# Mutating a nanobody against a nuclear transport factor 2 family protein

The target was a nuclear transport factor 2 family protein from Lactobacillaceae: MSLEELENKQAISEVISKFSALELDVDKQSELFTPDTHIEIFMDGNKVLEANGRQEMKEKFGTLTAEKSYHMNGQQVITLESAEKAIDLHYCKATLIAKDKEGNTTITTNYIRYTDTLVKQEGKWLISNRHQEFVITDTRPFNA

The starting binder was a nanobody of 112 residues: EVQLVESGGGLVQAGGSLRLSCVASGIEFGDGPNAWYRQPPGNERDWVATIFDHIENYADSVKGRFTVSRDNAKNTLYLQMNSLEPEDTATYYCWDNEGKIWGQGTLVTVSS

A model of the two together, with the target as the first chain:
């Protein structure tokens, strides 16, 4: 593996980590995507949402609220298809604390698998396509 | 027994409207995702619309014409379909994510 390949994989890993570290700041998260990005969300193998471009991403994901959130990234496999195109497969355990309709506090743990296509534009790796699968979702009462 | 039962399908002329209903029994709709899908004759099942908490999301082909809603007191999911086109001809299916369950479908035929 060349130094250039190592540098590209590290840069891609940093984009993915930054996305999760931004938690629910969708405005800043959108800057990690190409302007014409395409995002699809799946639950139990069924598409439940899609967004085309940064504006739709911000509109559709910016309404998601939680009192607290914690995103922990896991396994990551990066395949460089070229010097300027890559596929990133990674997992994330996303925990959200929120209130239900009755005002009770809940904790939701999402086990998410991402398949991201990234492209290098002007020296920066950006997500151009995202397939986001909610593999397991567990919601429980939370009394902290 | 847990089931979802769709109704309200039928034959309608292009430009017309229909309202589909999906009544759940043995399970209660909550704030989790509920969605409508459709399967045109001889084609794959396509996503139409999702309601999750208060957020509605639509496939581009139906945006502005279809409206999804959920009445938890009646345990019913709705799809209001306006300005129907022949391309909307399909069997429409209701889905509940929490129960991992599908309805059996209701046929909508849009004639020109």
């Amino acid at each position: 593996m060349s130094l250039e390949e190592l540098e590209n994989k590290q840069a891609i890993s940093e984009v993915i980590s930054k996305f999760s570290a931004l938690e629910l700041d969708v405005d800043k998260q959108s800057e990690l995507f190409t302007p014409d990005t395409h995002i699809e969300i799946f639950m139990d193998g069924n598409k439940v949402l899609e967004a085309n471009g940064r504006q739709e991403m911000k509109e559709k994901f910016g309404t998601l609220t939680a009192e607290k959130s914690y995103h922990m990234n896991g396994q990551q496999v990066i395949t460089l298809e070229s010097a300027e195109k890559a596929i990133d497969l990674h997992y994330c355990k996303a925990t959200l604390i929120a209130k239900d309709k009755e005002g009770n506090t809940t904790i939701t743990t999402n086990y998410i698998r991402y398949t991201d296509t990234l492209v290098k534009q002007e020296g920066k790796w950006l997500i151009s396509n995202r397939h986001q699968e909610f593999v397991i979702t567990d919601t429980r009462p939370f009394n902290a | 027994e847990v089931q979802l039962v769709e109704s309200g399908g039928g034959l309608v002329q292009a430009g017309g409207s229909l309202r589909l209903s999906c009544v759940a029994s043995g399970i209660e709709f909550g704030d989790g995702p509920n969605a409508w899908y459709r399967q045109p004759p001889g084609n794959e099942r396509d996503w139409v619309a999702t309601i999750f908490d208060h957020i509605e999301n639509y496939a581009d082909s139906v945006k502005g014409r279809f409206t999804v809603s959920r009445d938890n007191a009646k345990n019913t999911l709705y799809l209001q379909m306006n300005s129907l086109e022949p391309e909307d001809t399909a069997t429409y299916y209701c889905w509940d994510n929490e129960g991992k369950i599908w309805g059996q479908g209701t046929l909508v035929t849009v004639s020109s």

The site centered on the target's strand residues Met43 and Asn46 through Glu50, including hydrophobic Val48 and Leu49. Around them lay Glu56, Lys60 and Thr63 in helical structure, and Asp44, Thr65 and Lys101 in loops. Numbering is sequential along each chain and follows no antibody scheme.

The nanobody met this surface with its framework as well as its three binding loops, the CDRs. Framework residues Tyr37 and Trp102 rested against target Asn46, while Trp47 lay along target Lys47 through Glu50. All structures and outcomes here are a structural model's predictions, likely but untested by experiment.

Round 1. Pro33Ala + Ile55Phe + Trp95Glu, a mutation in each CDR, gave a far poorer predicted binder than the starting design. In that parent, Pro33 had touched target Met43, Ile55 had grazed Thr63, and Trp95 had covered Met43, Asn46 and Val48. The variant could not be placed reliably on the target. Putting a charge where a large ring had covered hydrophobic side chains is a plausible cause, though the mutations were not separated.

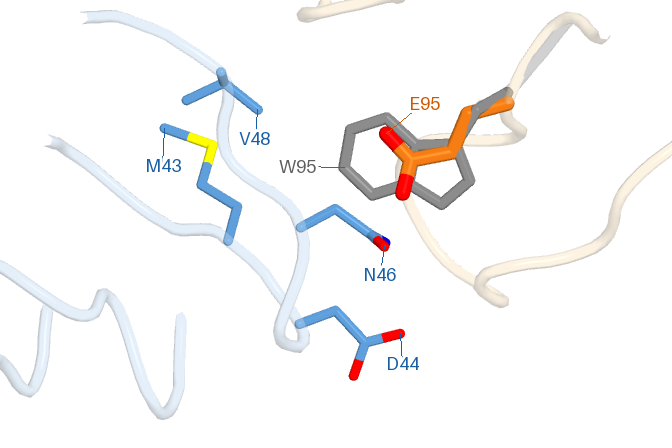
Trp95Glu laid onto the parent's pose, with the old side chain gray, the new one orange, and target Met43, Asp44, Asn46 and Val48 blue. Throughout, dashed lines are the polar contacts of just the one model drawn; the discussion ignores those that don't recur across predictions.

Round 2. Thr50Leu, alone in CDR2, was predicted to be severely damaging. The threonine had sat against target Val48 and hydrogen-bonded to its backbone, and without it no dependable binding arrangement emerged. Leucine is bulkier and has no hydroxyl, which suggests that this spot beside the target strand suits a small, polar side chain.

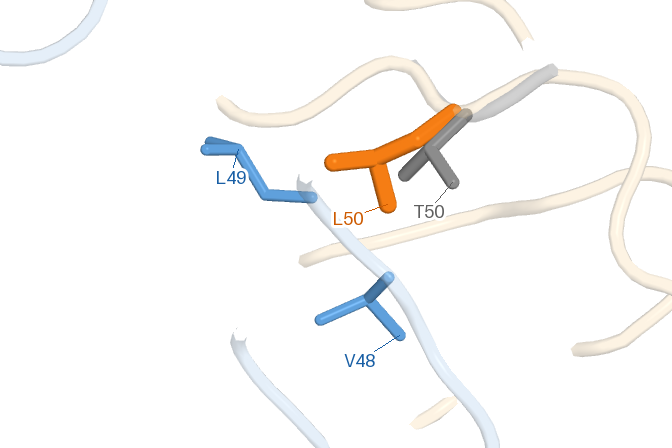
Thr50Leu beside target Val48 and Leu49.

Round 3. Asn57Val + Lys100Glu made a much poorer predicted binder. Asn57 in CDR2 had leaned on target Leu49 and Lys60, and Lys100 in CDR3 on target Asp44. The variant's position was too uncertain to read contacts from. Valine removed a polar group near a lysine, and glutamate may have been repelled by the aspartate, so either could have contributed.

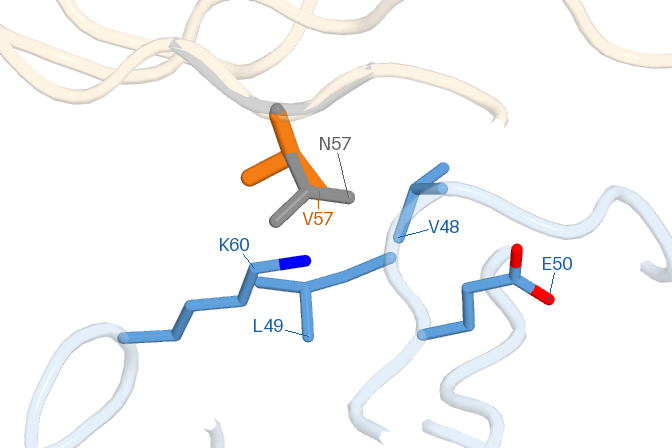
Asn57Val laid onto the parent's pose, near target Leu49, Glu50 and Lys60.

Round 4. For Thr50Tyr + Asn57Glu + Lys100Arg, the prediction was heavy damage, and no trustworthy complex formed. Arginine preserved the positive charge that had faced target Asp44, and glutamate could in principle have complemented target Lys60. That leaves the large tyrosine, replacing the threonine bonded to target Val48, as the leading suspect, consistent with round 2.

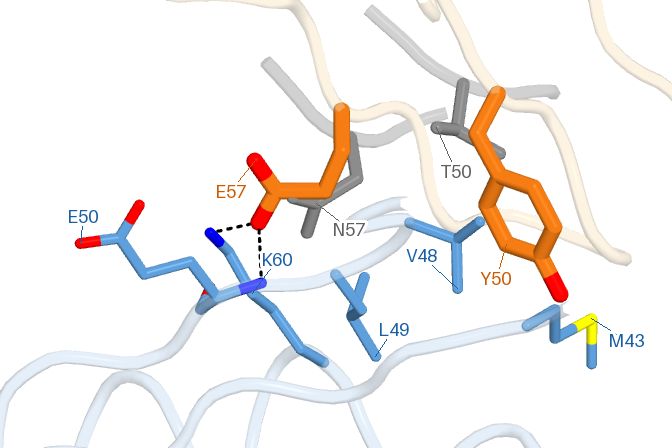
Asn57Glu and Thr50Tyr with target Met43, Val48, Leu49, Glu50 and Lys60.

Round 5. Phe52Ile + Ile55Tyr + Trp95Ser produced a far poorer predicted binder, with no clear placement on the target. In the parent's CDR2, Phe52 had lacked a steady partner and Ile55 had only brushed target Thr63. Trp95 had much more to lose, since serine could hardly span target Met43, Asn46 and Val48, so its removal probably mattered most.

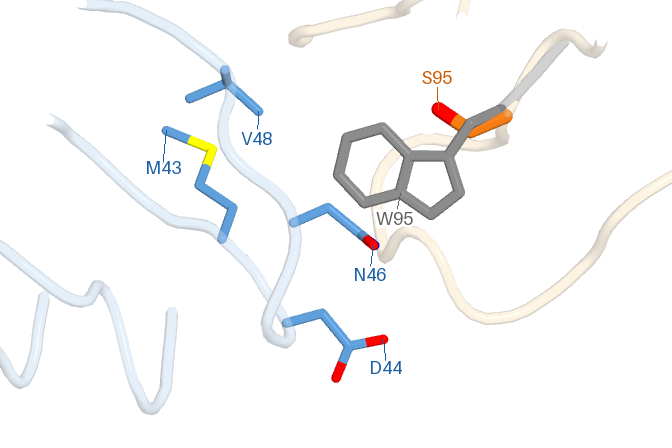
Trp95Ser laid onto the parent's pose, facing target Met43, Asn46 and Val48.

Round 6. Pro33Arg + Asn57Phe + Lys100Ser was predicted to be strongly damaging, and the starting design remained the parent. The mutations disturbed binder contacts across the site, with target Met43, Leu49, Lys60 and Asp44. A long, charged arginine seems an awkward substitute for compact proline beside methionine, but without a reliable model of the complex the cause stayed open.

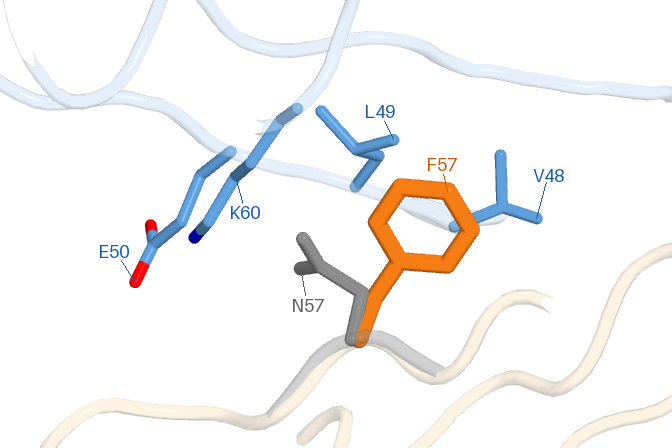
Asn57Phe laid onto the parent's pose, beside target Leu49, Glu50 and Lys60.

Round 7. Asn57Asp was predicted to be advantageous, and the variant became the parent. Aspartate kept the packing against target Leu49 and Lys60, while adding a salt bridge to Lys60 and a hydrogen bond to the backbone of target Glu50. It has nearly the same shape as asparagine, so it probably supplied a complementary charge without upsetting the existing fit.

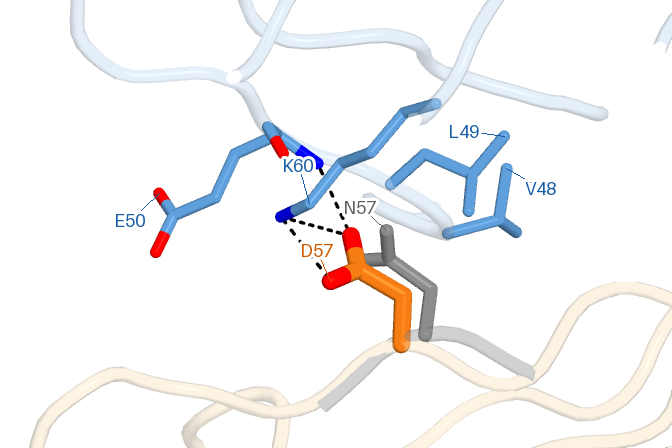
Asn57Asp among target Val48, Leu49, Glu50 and Lys60.

Round 8. Asp53Lys + Ile55Leu + Glu56Thr, all in CDR2, yielded a better predicted binder and were carried forward. Where Ile55 had only skimmed target Leu49, Lys60 and Thr63, Leu55 settled against Leu49, Lys60 and Leu64. The binder's Phe52 also gained contact with Leu64. Lys53 just reached target Thr65, and position 56 still had no steady partner. Leucine's different branching may have improved the hydrophobic fit, although the loop's loss of negative charge could also have helped.

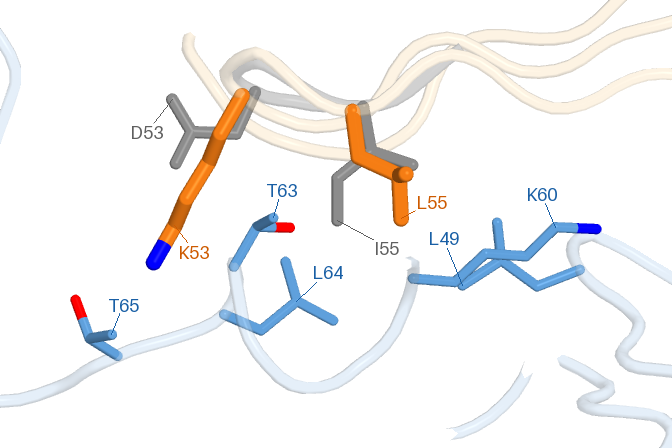
Ile55Leu and Asp53Lys with target Leu49, Lys60, Leu64 and Thr65.

Round 9. With Phe29Tyr + Asp57Gln + Asn97Met, the design became a much poorer predicted binder. Gln57 still touched target Leu49 and Lys60 but made neither the salt bridge nor the backbone hydrogen bond, a likely source of the decline. Nearby, the binder's Leu55 left Leu49 and Lys60 for Thr63, and Phe52 lost Leu64. In CDR1, position 29 gave up its backbone hydrogen bond to target Lys101, while Met97 in CDR3 stayed against target Met43.

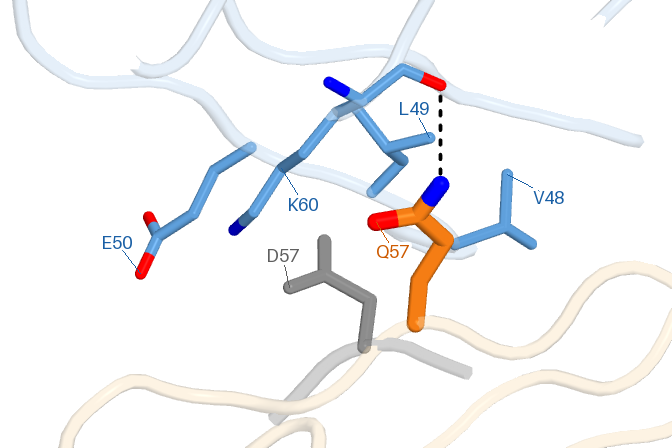
Asp57Gln next to target Leu49, Glu50 and Lys60.

Round 10. Gly30Leu + Phe52Tyr + Leu55Pro was predicted to be very damaging. Pro55 touched target Thr63 in place of Leu49, Lys60 and Leu64. Tyr52 also lost Leu64, which the binder's His54 picked up. Position 30 lost its faint contact with target Lys101, and binder Arg70 came close to that like-charged residue. Proline's short, constrained ring may have reshaped CDR2, though its effect was not isolated.

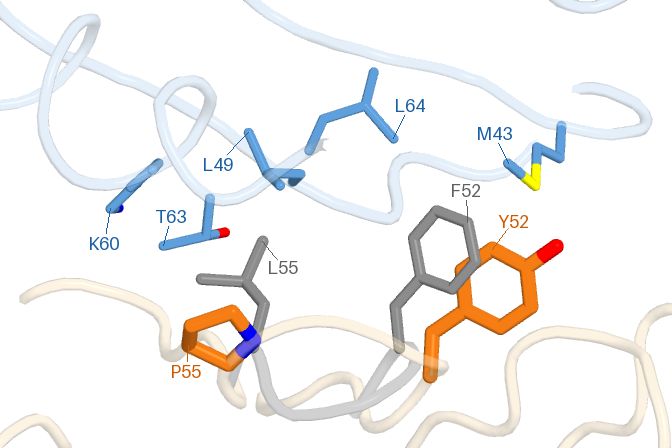
Leu55Pro and Phe52Tyr with target Leu49, Lys60, Thr63 and Leu64.

Round 11. Pro33Val in CDR1 was predicted to be tolerated, leaving the design about level with the parent, which was kept. Valine preserved the contact with target Met43 and also reached Val48. Another small hydrophobic residue apparently fitted here, but the added contact brought no clear benefit.

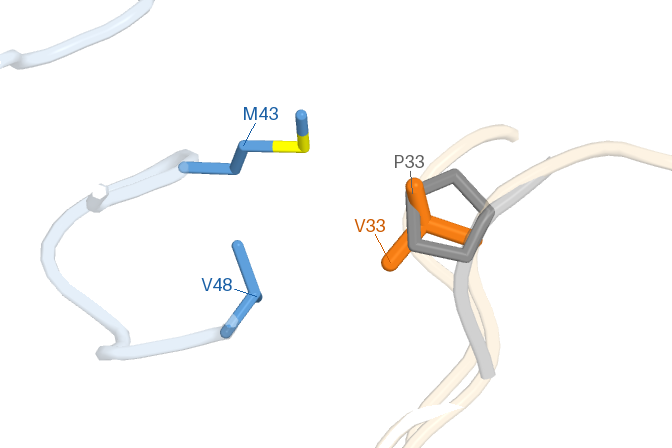
Pro33Val beside target Met43 and Val48.

Round 12. Pro33Val + Phe52Val made little difference to predicted binding and was not adopted. Val33 again touched target Met43 and Val48, while Val52 lost the phenylalanine's contact with target Leu64 and found no steady replacement. Since Pro33Val alone had been neutral, the ring at position 52 appeared dispensable.

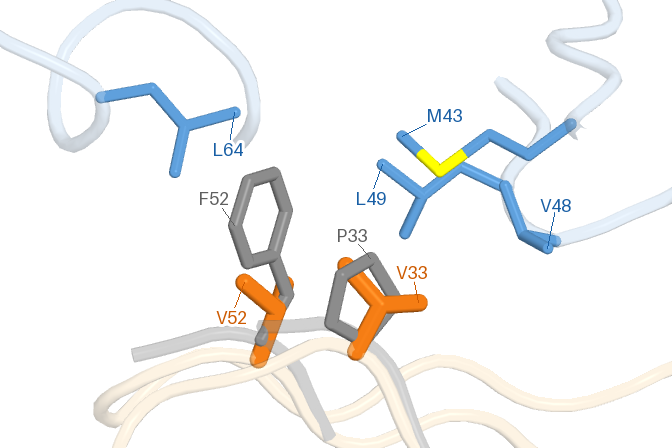
Pro33Val and Phe52Val with target Met43, Val48, Leu49 and Leu64.

Round 13. Phe52Val + Asn97Gly was tolerated in the prediction, with no gain to displace the parent. Here Val52 traded target Leu64 for Leu49, and Gly97 kept only a trace of asparagine's contact with target Met43. The binder's Lys53 gained a hydrogen bond to the backbone of target Thr65. Either the trimmed side chains contributed little or the new contacts compensated.

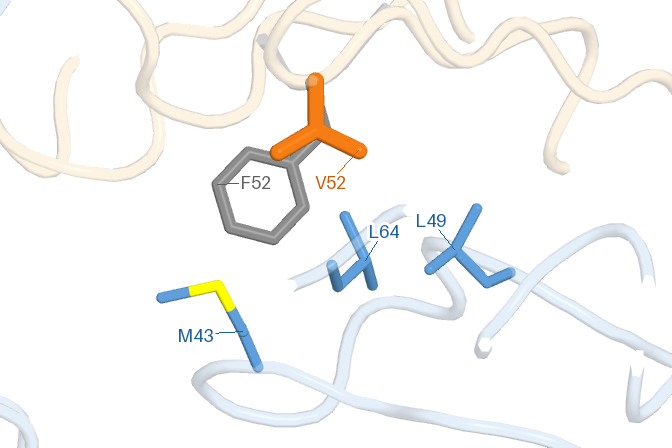
Phe52Val near target Met43, Leu49 and Leu64.

Round 14. Asp31Glu + Asp57Pro + Trp95Ser resulted in a far poorer predicted binder that had no reliable orientation on the target. Asp31 had only grazed target Asp100 and Lys101, so the other mutations look more consequential. Proline could not reproduce the salt bridge to target Lys60, and serine removed the broad ring over target Met43, Asn46 and Val48.

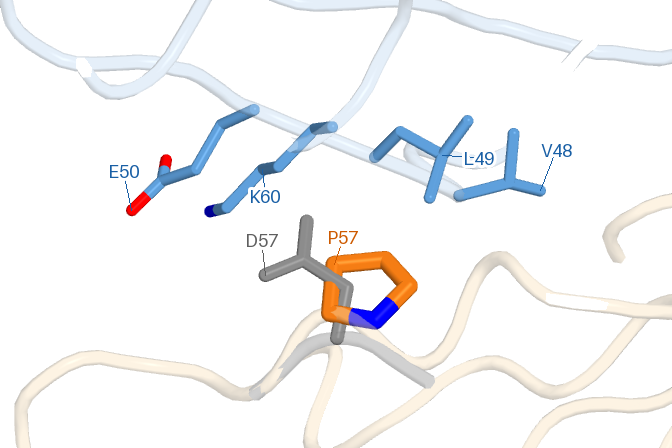
Asp57Pro laid onto the parent's pose, by target Leu49, Glu50 and Lys60.

Round 15. Phe52Val + His54Lys left predicted binding essentially unchanged, so the parent stood. Val52 retained only a light touch on target Leu64, and Lys54, like the histidine before it, had no steady target partner. A longer, positively charged side chain at position 54 was apparently not enough in this version of CDR2.

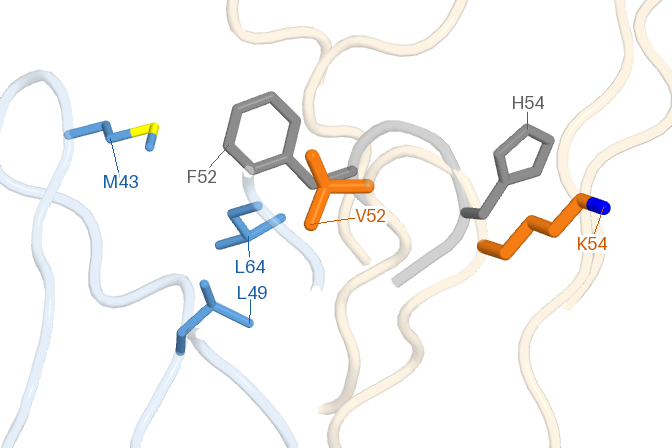
Phe52Val and His54Lys with target Met43, Leu49 and Leu64.

Round 16. Lys53Pro + His54Lys gave a better predicted binder, which took over as parent. Pro53 gave up a marginal contact with target Thr65, and Lys54 now hydrogen-bonded to that residue. The binder's Phe52 moved onto target Val48 and Leu49, both it and Leu55 left Leu64, and binder Asp31 settled against target Lys101. Because Lys54 had found no partner in round 15, proline may have helped by holding the loop in a shape that positioned it. Lys53Pro was never tried alone, however.

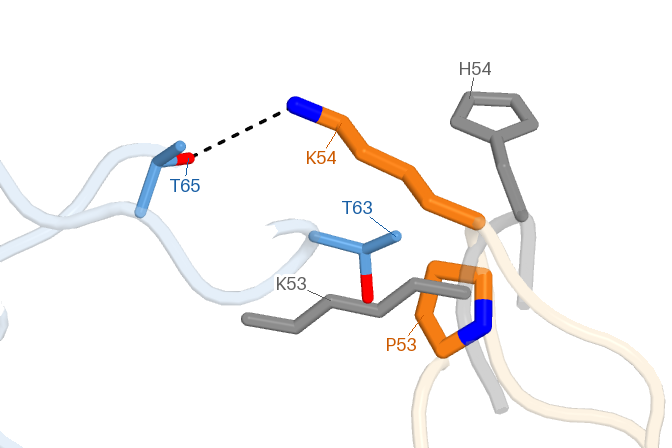
His54Lys and Lys53Pro beside target Thr63 and Thr65.

Round 17. Lys54Ser + Leu55Tyr + Asp57Thr was predicted to be damaging and was dropped. Ser54 lost the hydrogen bond to target Thr65, and Tyr55 kept target Leu49 but not Lys60. Thr57 still touched Leu49 and hydrogen-bonded to Lys60, yet lacked the salt bridge and the bond to the Glu50 backbone. Binder Asp31 also lost its hydrogen bond to the backbone of target Lys101. The decline plausibly reflected several of these losses together.

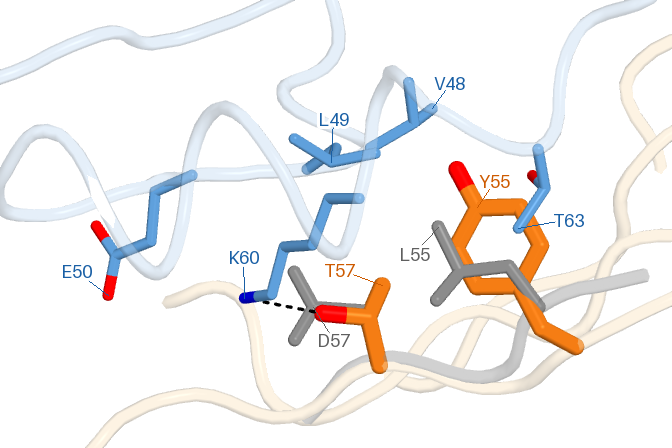
Asp57Thr and Leu55Tyr with target Leu49, Glu50, Lys60 and Thr63.

The best design came from round 16 and was a far better predicted binder than the start. It carried Asp53Pro + His54Lys + Ile55Leu + Glu56Thr + Asn57Asp, all in CDR2.

Its sequence was: EVQLVESGGGLVQAGGSLRLSCVASGIEFGDGPNAWYRQPPGNERDWVATIFPKLTDYADSVKGRFTVSRDNAKNTLYLQMNSLEPEDTATYYCWDNEGKIWGQGTLVTVSS

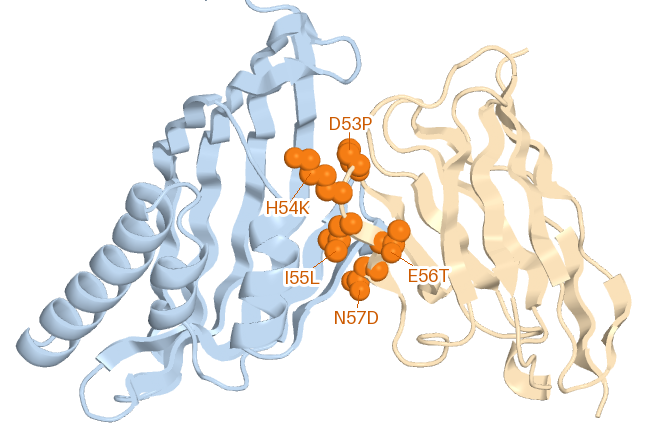
The final complex, with the target pale blue, the binder pale orange and the side chains that differ from the start as orange spheres.

The predictions favor a binder that covers the target's strands with aromatic side chains and hydrogen-bonds to their backbone. Binder Tyr37, Trp47 and Trp102 supplied much of that cover, though they were never varied. Trp95 spanned target Met43, Asn46 and Val48, and every variant lacking it was a far poorer predicted binder, always with other mutations present. At binder position 50, small, hydrogen-bonding threonine is favored.

In CDR2, the clearest preference is for aspartate at 57, which reached both target Lys60 and the Glu50 backbone. Leucine at 55, against target Leu49 and Lys60, and proline at 53 with lysine at 54, bonding to target Thr65, are also favored, on evidence from combined mutations. Binder positions 33 and 52 accepted valine, and 97 accepted glycine alongside Phe52Val.

The predictions argue against bulk at binder position 50 and, less directly, against a small or charged residue at 95, proline at 55, or giving up the short acidic side chain at 57.